A lone tryptophan stands out in the site studied here, a surface of strands and loops on a bacterial DUF4279 domain-containing protein. The binder is a nanobody, and residues are numbered sequentially along each chain. All structures and effects on binding described here come from computational prediction, and none from experiment.

Target sequence: MGTVSETSVGLRFFGDDLNPDEITIKLGCEATIGVQKGGTWLTAKGATKIARTGSWRRHTPRLSPGDLDRQIELLLSQMSDDLGIWNDLTSRFQADIFTGLFLKDQNEGISLSPLTLVAIGSRGLKLDLDIYSSERE

Starting nanobody: QVQLQESGGGLVQPGGSLRLSCAASGSTLSDYTVGWYRQVPGKERELVATISFRDRTKFADSARGRFTISRGNAKNTVYLQMNNLKPEDTAVYYCWSVPFGFGDFATWGQGTQVTVSS

Computed backbone of the complex, before any changes:
């Protein structure tokens, strides 16, 4: 059995009316990056850009070997478990659990437990899977 | 938001070495693309080196063979090892980072001065 070699997990909210401070206060957790629509940032090339929508994003460390259940549980455990708060936020903003799956071999797999799936679904969160094949492609 | 702090700059003679550090506060860099730019006053920033979120490295031609970039054992640090330094390497060195999945949202450090006296 080949488990996905590495996994990365984050939580993202997006919306034109999103105020990152509201998300932080309601979830009880600081963003890794938060910006309102109209806020500025510098790109890696040094260009100034203006945010075309608001966002609140929280990142968690990459795990090797991959384990999405563990990473999602850790991420959500740092935040409110009040589903009313979650459903208010996710009804107003686009939101997802964002994952990176980094494969070493041609055939690697990963499982999500029923508890993880319920935790994602009950909060109104989309699960977004970004799958990166072996570098020998 | 993540804050980056560079360190390890200073005065060095030609042919010498310096090791620059880029440390994140309150977060790890293990899932970030991290890079180094340098800037001489009045000139545009010049890319020096990058290490991607998949640990692929790239170097400017001026740095290839003399510089290496690596992640520290601590998950919040990236190093730029600079060997065989030349007067033209004199600049302010800036660290920047972009987390996986965050598009082009870069966080920049405040810079550290490297001076190579001839």
């Amino acid at each position: 059995m080949g488990t996905v070699s590495e996994t990365s997990v984050g939580l993202r909210f997006f919306g034109d009316d999103l105020n990152p401070d509201e998300i932080t206060i309601k979830l009880g957790c600081e963003a890794t990056i938060g910006v309102q629509k109209g806020g500025t940032w510098l790109t890696a090339k040094g260009a100034t850009k203006i945010a075309r929508t608001g966002s609140w994003r929280r990142h968690t460390p990459r795990l090797s070997p991959g384990d999405l259940d563990r990473q999602i549980e850790l991420l959500l455990s740092q935040m409110s478990d009040d589903l009313g708060i979650w459903n208010d936020l996710t009804s107003r903003f686009q939101a997802d659990i964002f994952t990176g799956l980094f494969l070493k071999d041609q055939n690697e797999g990963i499982s999500l437990s029923p508890l993880t799936l319920v935790a994602i679904g009950s909060r109104g969160l989309k699960l977004d899977l970004d799958i990166y094949s072996s570098e020998r492609e | 938001q993540v804050q980056l702090q560079e360190s390890g700059g200073g005065l060095v003679q030609p042919g010498g070495s310096l090791r620059l550090s880029c440390a994140a506060s309150g977060s790890t860099l293990s899932d970030y693309t991290v890079g180094w730019y340098r800037q001489v006053p009045g000139k545009e920033r010049e890319l020096v080196a990058t290490i991607s979120f998949r640990d692929r490295t790239k170097f400017a031609d001026s740095a290839r063979g003399r510089f290496t970039i690596s992640r520290g054992n601590a998950k919040n640090t990236v190093y730029l090892q600079m060997n065989n330094l030349k007067p033209e390497d004199t600049a302010v060195y800036y660290c920047w980072s972009v987390p996986f999945g965050f598009g082009d949202f870069a966080t920049w450090g405040q810079g550290t001065q490297v001076t190579v006296s001839s």

Each round mutates the best design so far, called the reference. Round 1 changes F to R at position 100, in CDR3 of the starting nanobody, which cannot be placed reliably enough to assign contacts. The variant is predicted to outperform the start and becomes the reference. R100 forms a salt bridge with target D130, hydrogen-bonds to target S8 and lies against target F98, F102 and Y132. Arginine likely suits this patch because its long stem can cross aromatic rings and bring a positive charge to the aspartate.

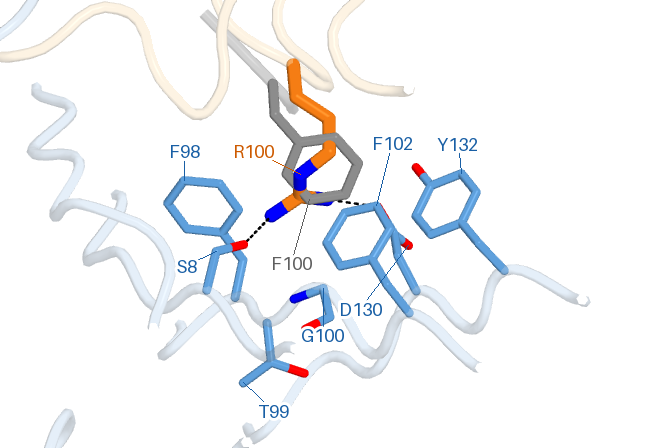
F to R at position 100, with the old side chain in gray, the new one in orange and target residues, including S8, F98, D130 and Y132, in blue. Each close-up shows one of several predicted models, with close polar atoms joined by dashes; the discussion ignores those that don't recur across predictions.

Round 2 changes R to N at position 100, replacing the partner of target D130. In the model, this probably impairs binding severely. No reliable pose remains, plausibly because asparagine has neither the reach nor the charge for the salt bridge.

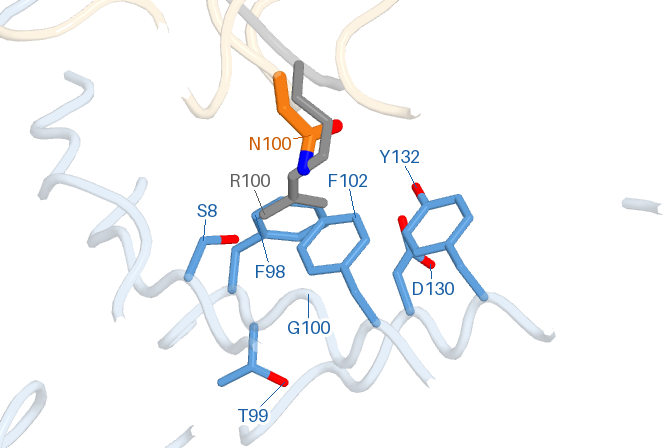
R to N at position 100, with target S8, F98, D130 and Y132.

Round 3 combines S to T at position 30 in CDR1 with R to K at position 56 in CDR2. S30 hydrogen-bonds with target R62, and R56 rests against target E137. The modelled variant seems no different as a binder, so the reference stands. T30 only grazes target P61 and R62, while K56 forms a salt bridge with target E135. These changes may cancel, or both may be minor.

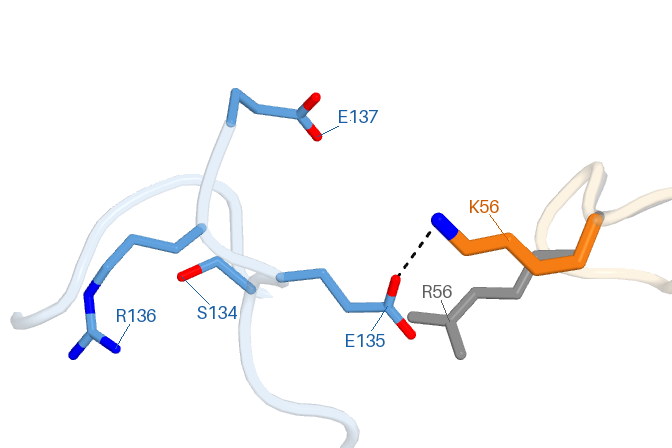
R to K at position 56, with target E135 and E137.

Round 4 changes R to L at position 56, again beside target E137. The variant is predicted to roughly match the reference and is not kept. Leucine makes no lasting contact, which suggests that the arginine contributes little.

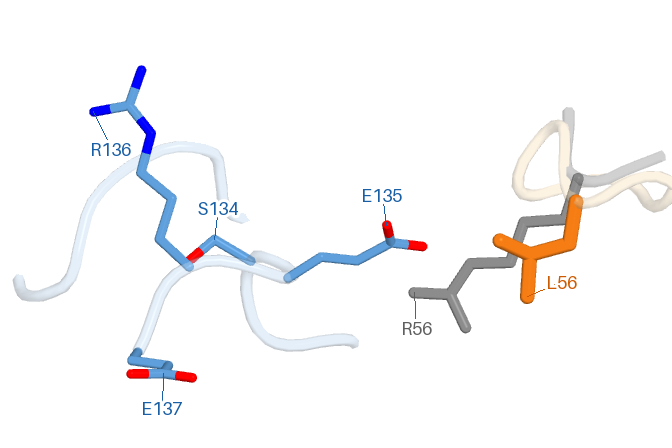
R to L at position 56, with target S134 through E137.

Round 5 changes D to Y at position 31 in CDR1, where aspartate hydrogen-bonds to target S8 and forms a salt bridge with target R62. The mutation is expected to impair binding greatly. The complex is no longer predicted with confidence, probably because a bulky, neutral ring cannot replace a compact acid next to the arginine.

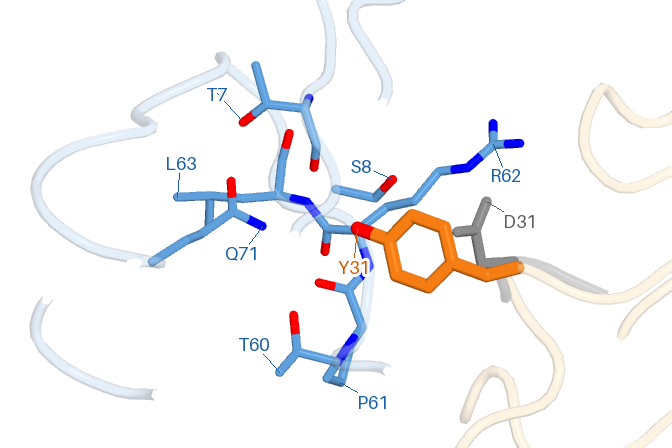
D to Y at position 31, overlaid on the reference pose near target S8 and R62.

Round 6 pairs R to Y at position 56 with F to G at position 102 in CDR3. R56 touches target E137, and binder F102 lies against target I33, R57 and H59. Modelled with the target, the variant appears a far weaker binder. It has no dependable pose. Given the earlier tolerance at position 56, loss of the phenyl ring is the likelier cause, though neither mutation is isolated.

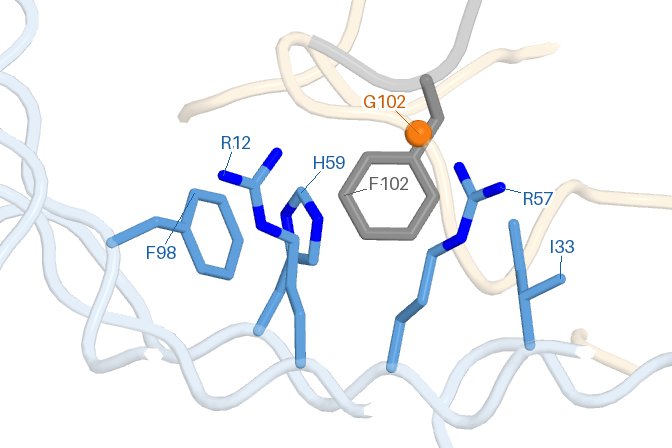
F to G at position 102, overlaid on the reference pose near target I33, R57 and H59.

Round 7 changes R to S at position 100 and F to V at position 105, both in CDR3. R100 pairs with target D130, and F105 contacts target I33, V35, W41 and R57. The variant is predicted to underperform the reference by a wide margin. It cannot be placed reliably, which fits a need for arginine at position 100, although the valine may contribute.

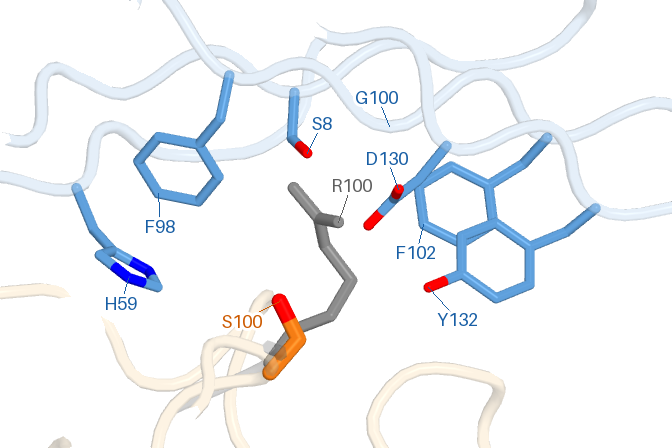
R to S at position 100, overlaid on the reference pose near target F98, D130 and Y132.

Round 8 changes S to T at position 27 and T to F at position 28, both in CDR1. S27 has no stable contact, and T28 touches target P61. By prediction, the pair probably improves binding, and both are carried forward. T27 stays free, F28 rests on target P61, and binder R54 and R56 gain contacts with target E135, including a salt bridge from R54. Aromatic rings pack well against proline, but the gain cannot be assigned to either mutation.

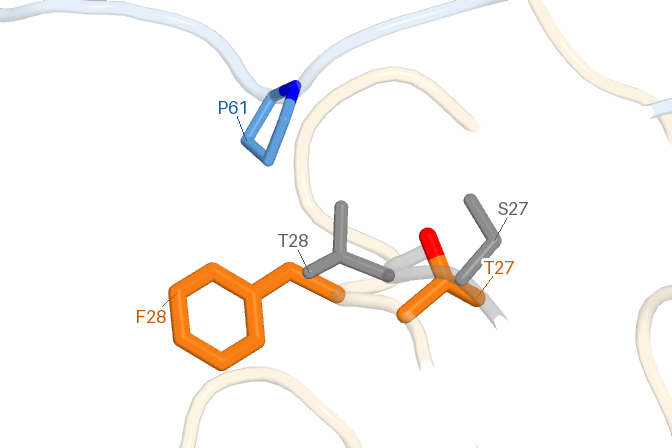
S to T at position 27 and T to F at position 28, with target P61.

Round 9 changes Y to S at position 32 in CDR1, where tyrosine only brushes target T32 and H59. The modelled variant appears a much stronger binder and becomes the reference. Serine itself hardly reaches target H59, but binder T27 and the F28 backbone now hydrogen-bond to that histidine, and framework V2 meets target T32. Binder D31 gives up its contacts with target H59 and its packing against R62. Removing the bulky ring seemingly lets CDR1 resettle around the histidine.

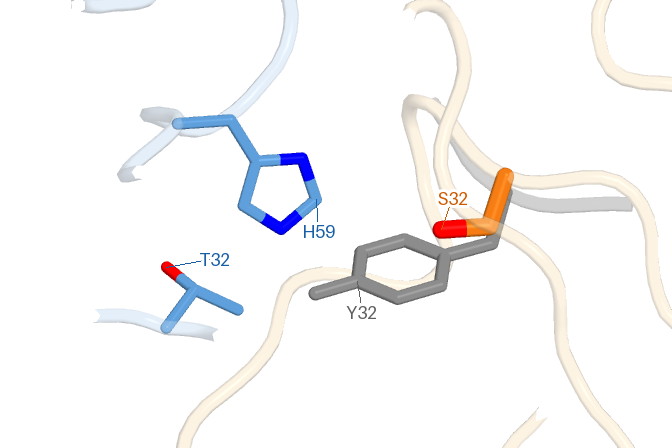
Y to S at position 32, with target T32 and H59.

Round 10 changes F to H at position 102. The phenylalanine contacts target T32, I33, R57, R58 and H59, and its backbone hydrogen-bonds to R57. The variant is predicted to underperform the reference. Histidine keeps the same neighbors but loses the backbone bond, while binder Y37 gains a hydrogen bond to the backbone of target A44. A smaller, more polar ring probably fills this space less well.

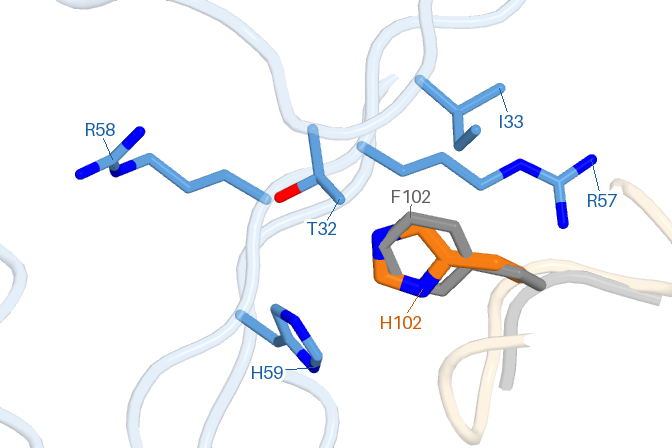
F to H at position 102, with target T32, I33, R57, R58 and H59.

Round 11 changes D to G at position 55, a CDR2 residue with no persistent target contact. This is expected to make little difference to binding, and the reference stays. Glycine is equally detached, and the bond from binder Y37 to target A44 appears again without evident benefit.

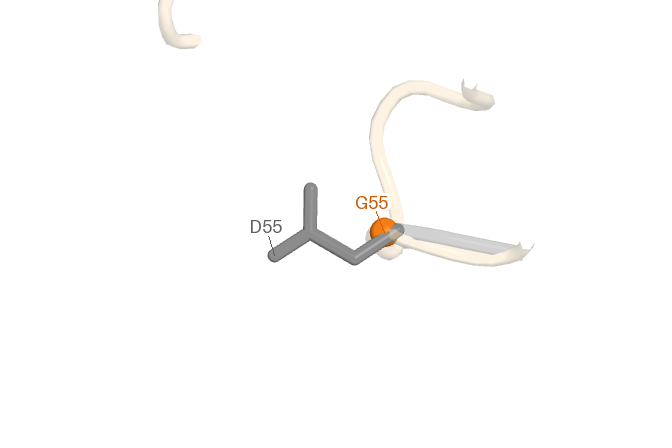
D to G at position 55, with no target residue near enough to draw.

Round 12 combines S to G at position 32 with F to N at position 102. S32 skims target H59, and binder F102 sits among target T32, I33 and R57 through H59. The computed complex points to a far weaker binder. G32 makes no stable contact, and N102 retains only target I33 and R57, hydrogen-bonding to the latter. Despite some new packing elsewhere, the F28 backbone loses its bond to target H59. Both the missing ring and a looser CDR1 may be responsible.

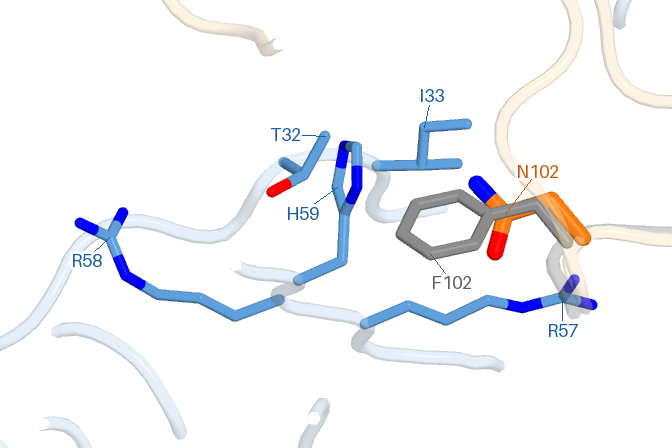
F to N at position 102, with target I33, R57 and H59.

Round 13 changes F to S at position 28 and T to W at position 107 in CDR3. F28 lies along target H59, T60 and P61, while T107 just reaches target I33. The variant is predicted to underperform the reference. S28 keeps only the proline contact and loses the backbone bond to H59, whereas W107 lies against target T32 and I33. The losses in CDR1 may outweigh the new packing, although the effects are not separated.

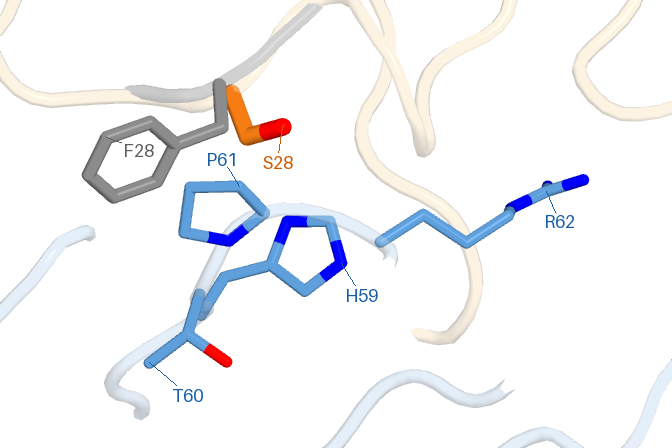
F to S at position 28, with target H59, T60 and P61.

Round 14 changes F to W at position 53 in CDR2 and F to Y at position 102. F53 contacts target F102 and Y132 and bonds through its backbone to target R62, while binder F102 occupies its site by target I33 and R57. The pair probably impairs modelled binding severely. W53 preserves its contacts, but Y102 trades packing against target R58 and H59 for hydrogen bonds to their backbone. Binder backbone bonds to target R57 and R12 disappear, and R100 approaches the like-charged target R62. The added hydroxyl may displace CDR3.

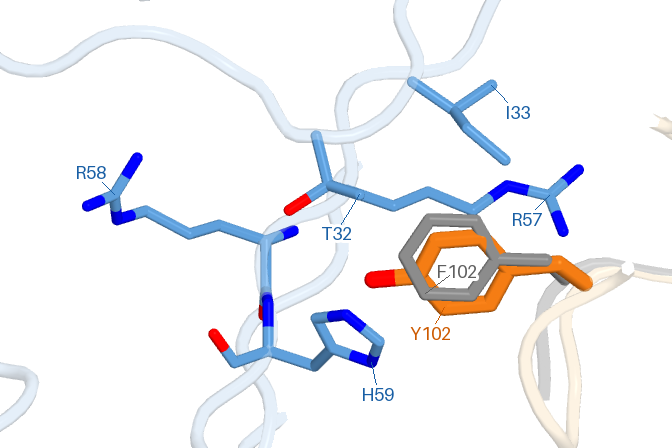
F to Y at position 102, with target I33, R57, R58 and H59.

Round 15 tests F to W at position 53 alone, next to target F102 and Y132. The modelled variant seems a weaker binder, though less markedly than the double mutant. Tryptophan keeps the same partners and R100 adds packing against target F102, so the contacts do not explain the decline. The comparison suggests that tyrosine at position 102 carries an additional cost in round 14.

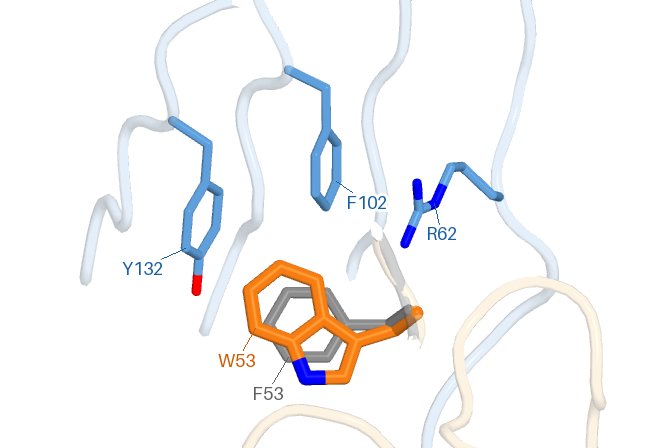
F to W at position 53, with target R62, F102 and Y132.

Round 16 changes P to A at position 99 and F to V at position 105, both in CDR3. P99 rests against target H59, and F105 against target I33, V35 and W41. The variant is predicted to roughly match the reference and is not adopted. A99 only grazes the histidine, and V105 retains I33 and W41. A smaller hydrophobic residue apparently suffices at position 105, which points to the loss of R100 as the main cause in round 7.

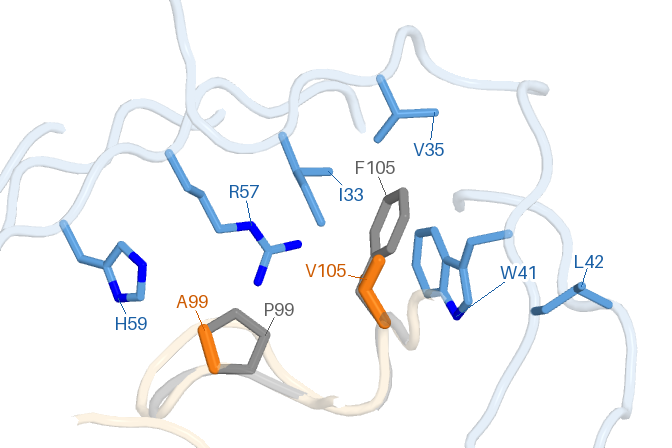
P to A at position 99 and F to V at position 105, with target I33, V35, W41 and H59.

The best design overall is the reference from round 9, carrying S to T at position 27, T to F at position 28, Y to S at position 32 and F to R at position 100. It has a confidently modelled interface and is predicted to bind far better than the start.

Final nanobody: QVQLQESGGGLVQPGGSLRLSCAASGTFLSDSTVGWYRQVPGKERELVATISFRDRTKFADSARGRFTISRGNAKNTVYLQMNNLKPEDTAVYYCWSVPRGFGDFATWGQGTQVTVSS

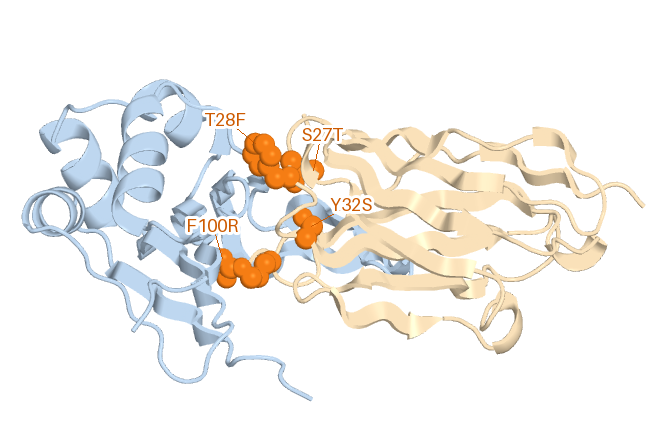
The final complex, with the target in pale blue, the binder in pale orange and side chains that differ from the start as orange spheres.

Against this target, the predictions favor arginine at binder position 100, reaching past target F98 and Y132 to D130, and aspartate at position 31, facing target R62. They favor phenylalanine at position 102, among target I33, R57 and H59, and at position 53, against target F102 and Y132. In CDR1, they favor a small serine at position 32, together with T27 and F28 along target H59 to P61. Binder D104, A106 and W108 also engage target W41 to A44, with D104 pairing with target K49, but these positions are untested.

Positions 55 and 56 tolerate the single mutations tried, and positions 99 and 105 jointly accept smaller nonpolar residues. The predictions disfavor neutral residues at position 100, tyrosine at positions 31 and 32, tryptophan at position 53, and smaller or more polar replacements for the phenyl ring at position 102.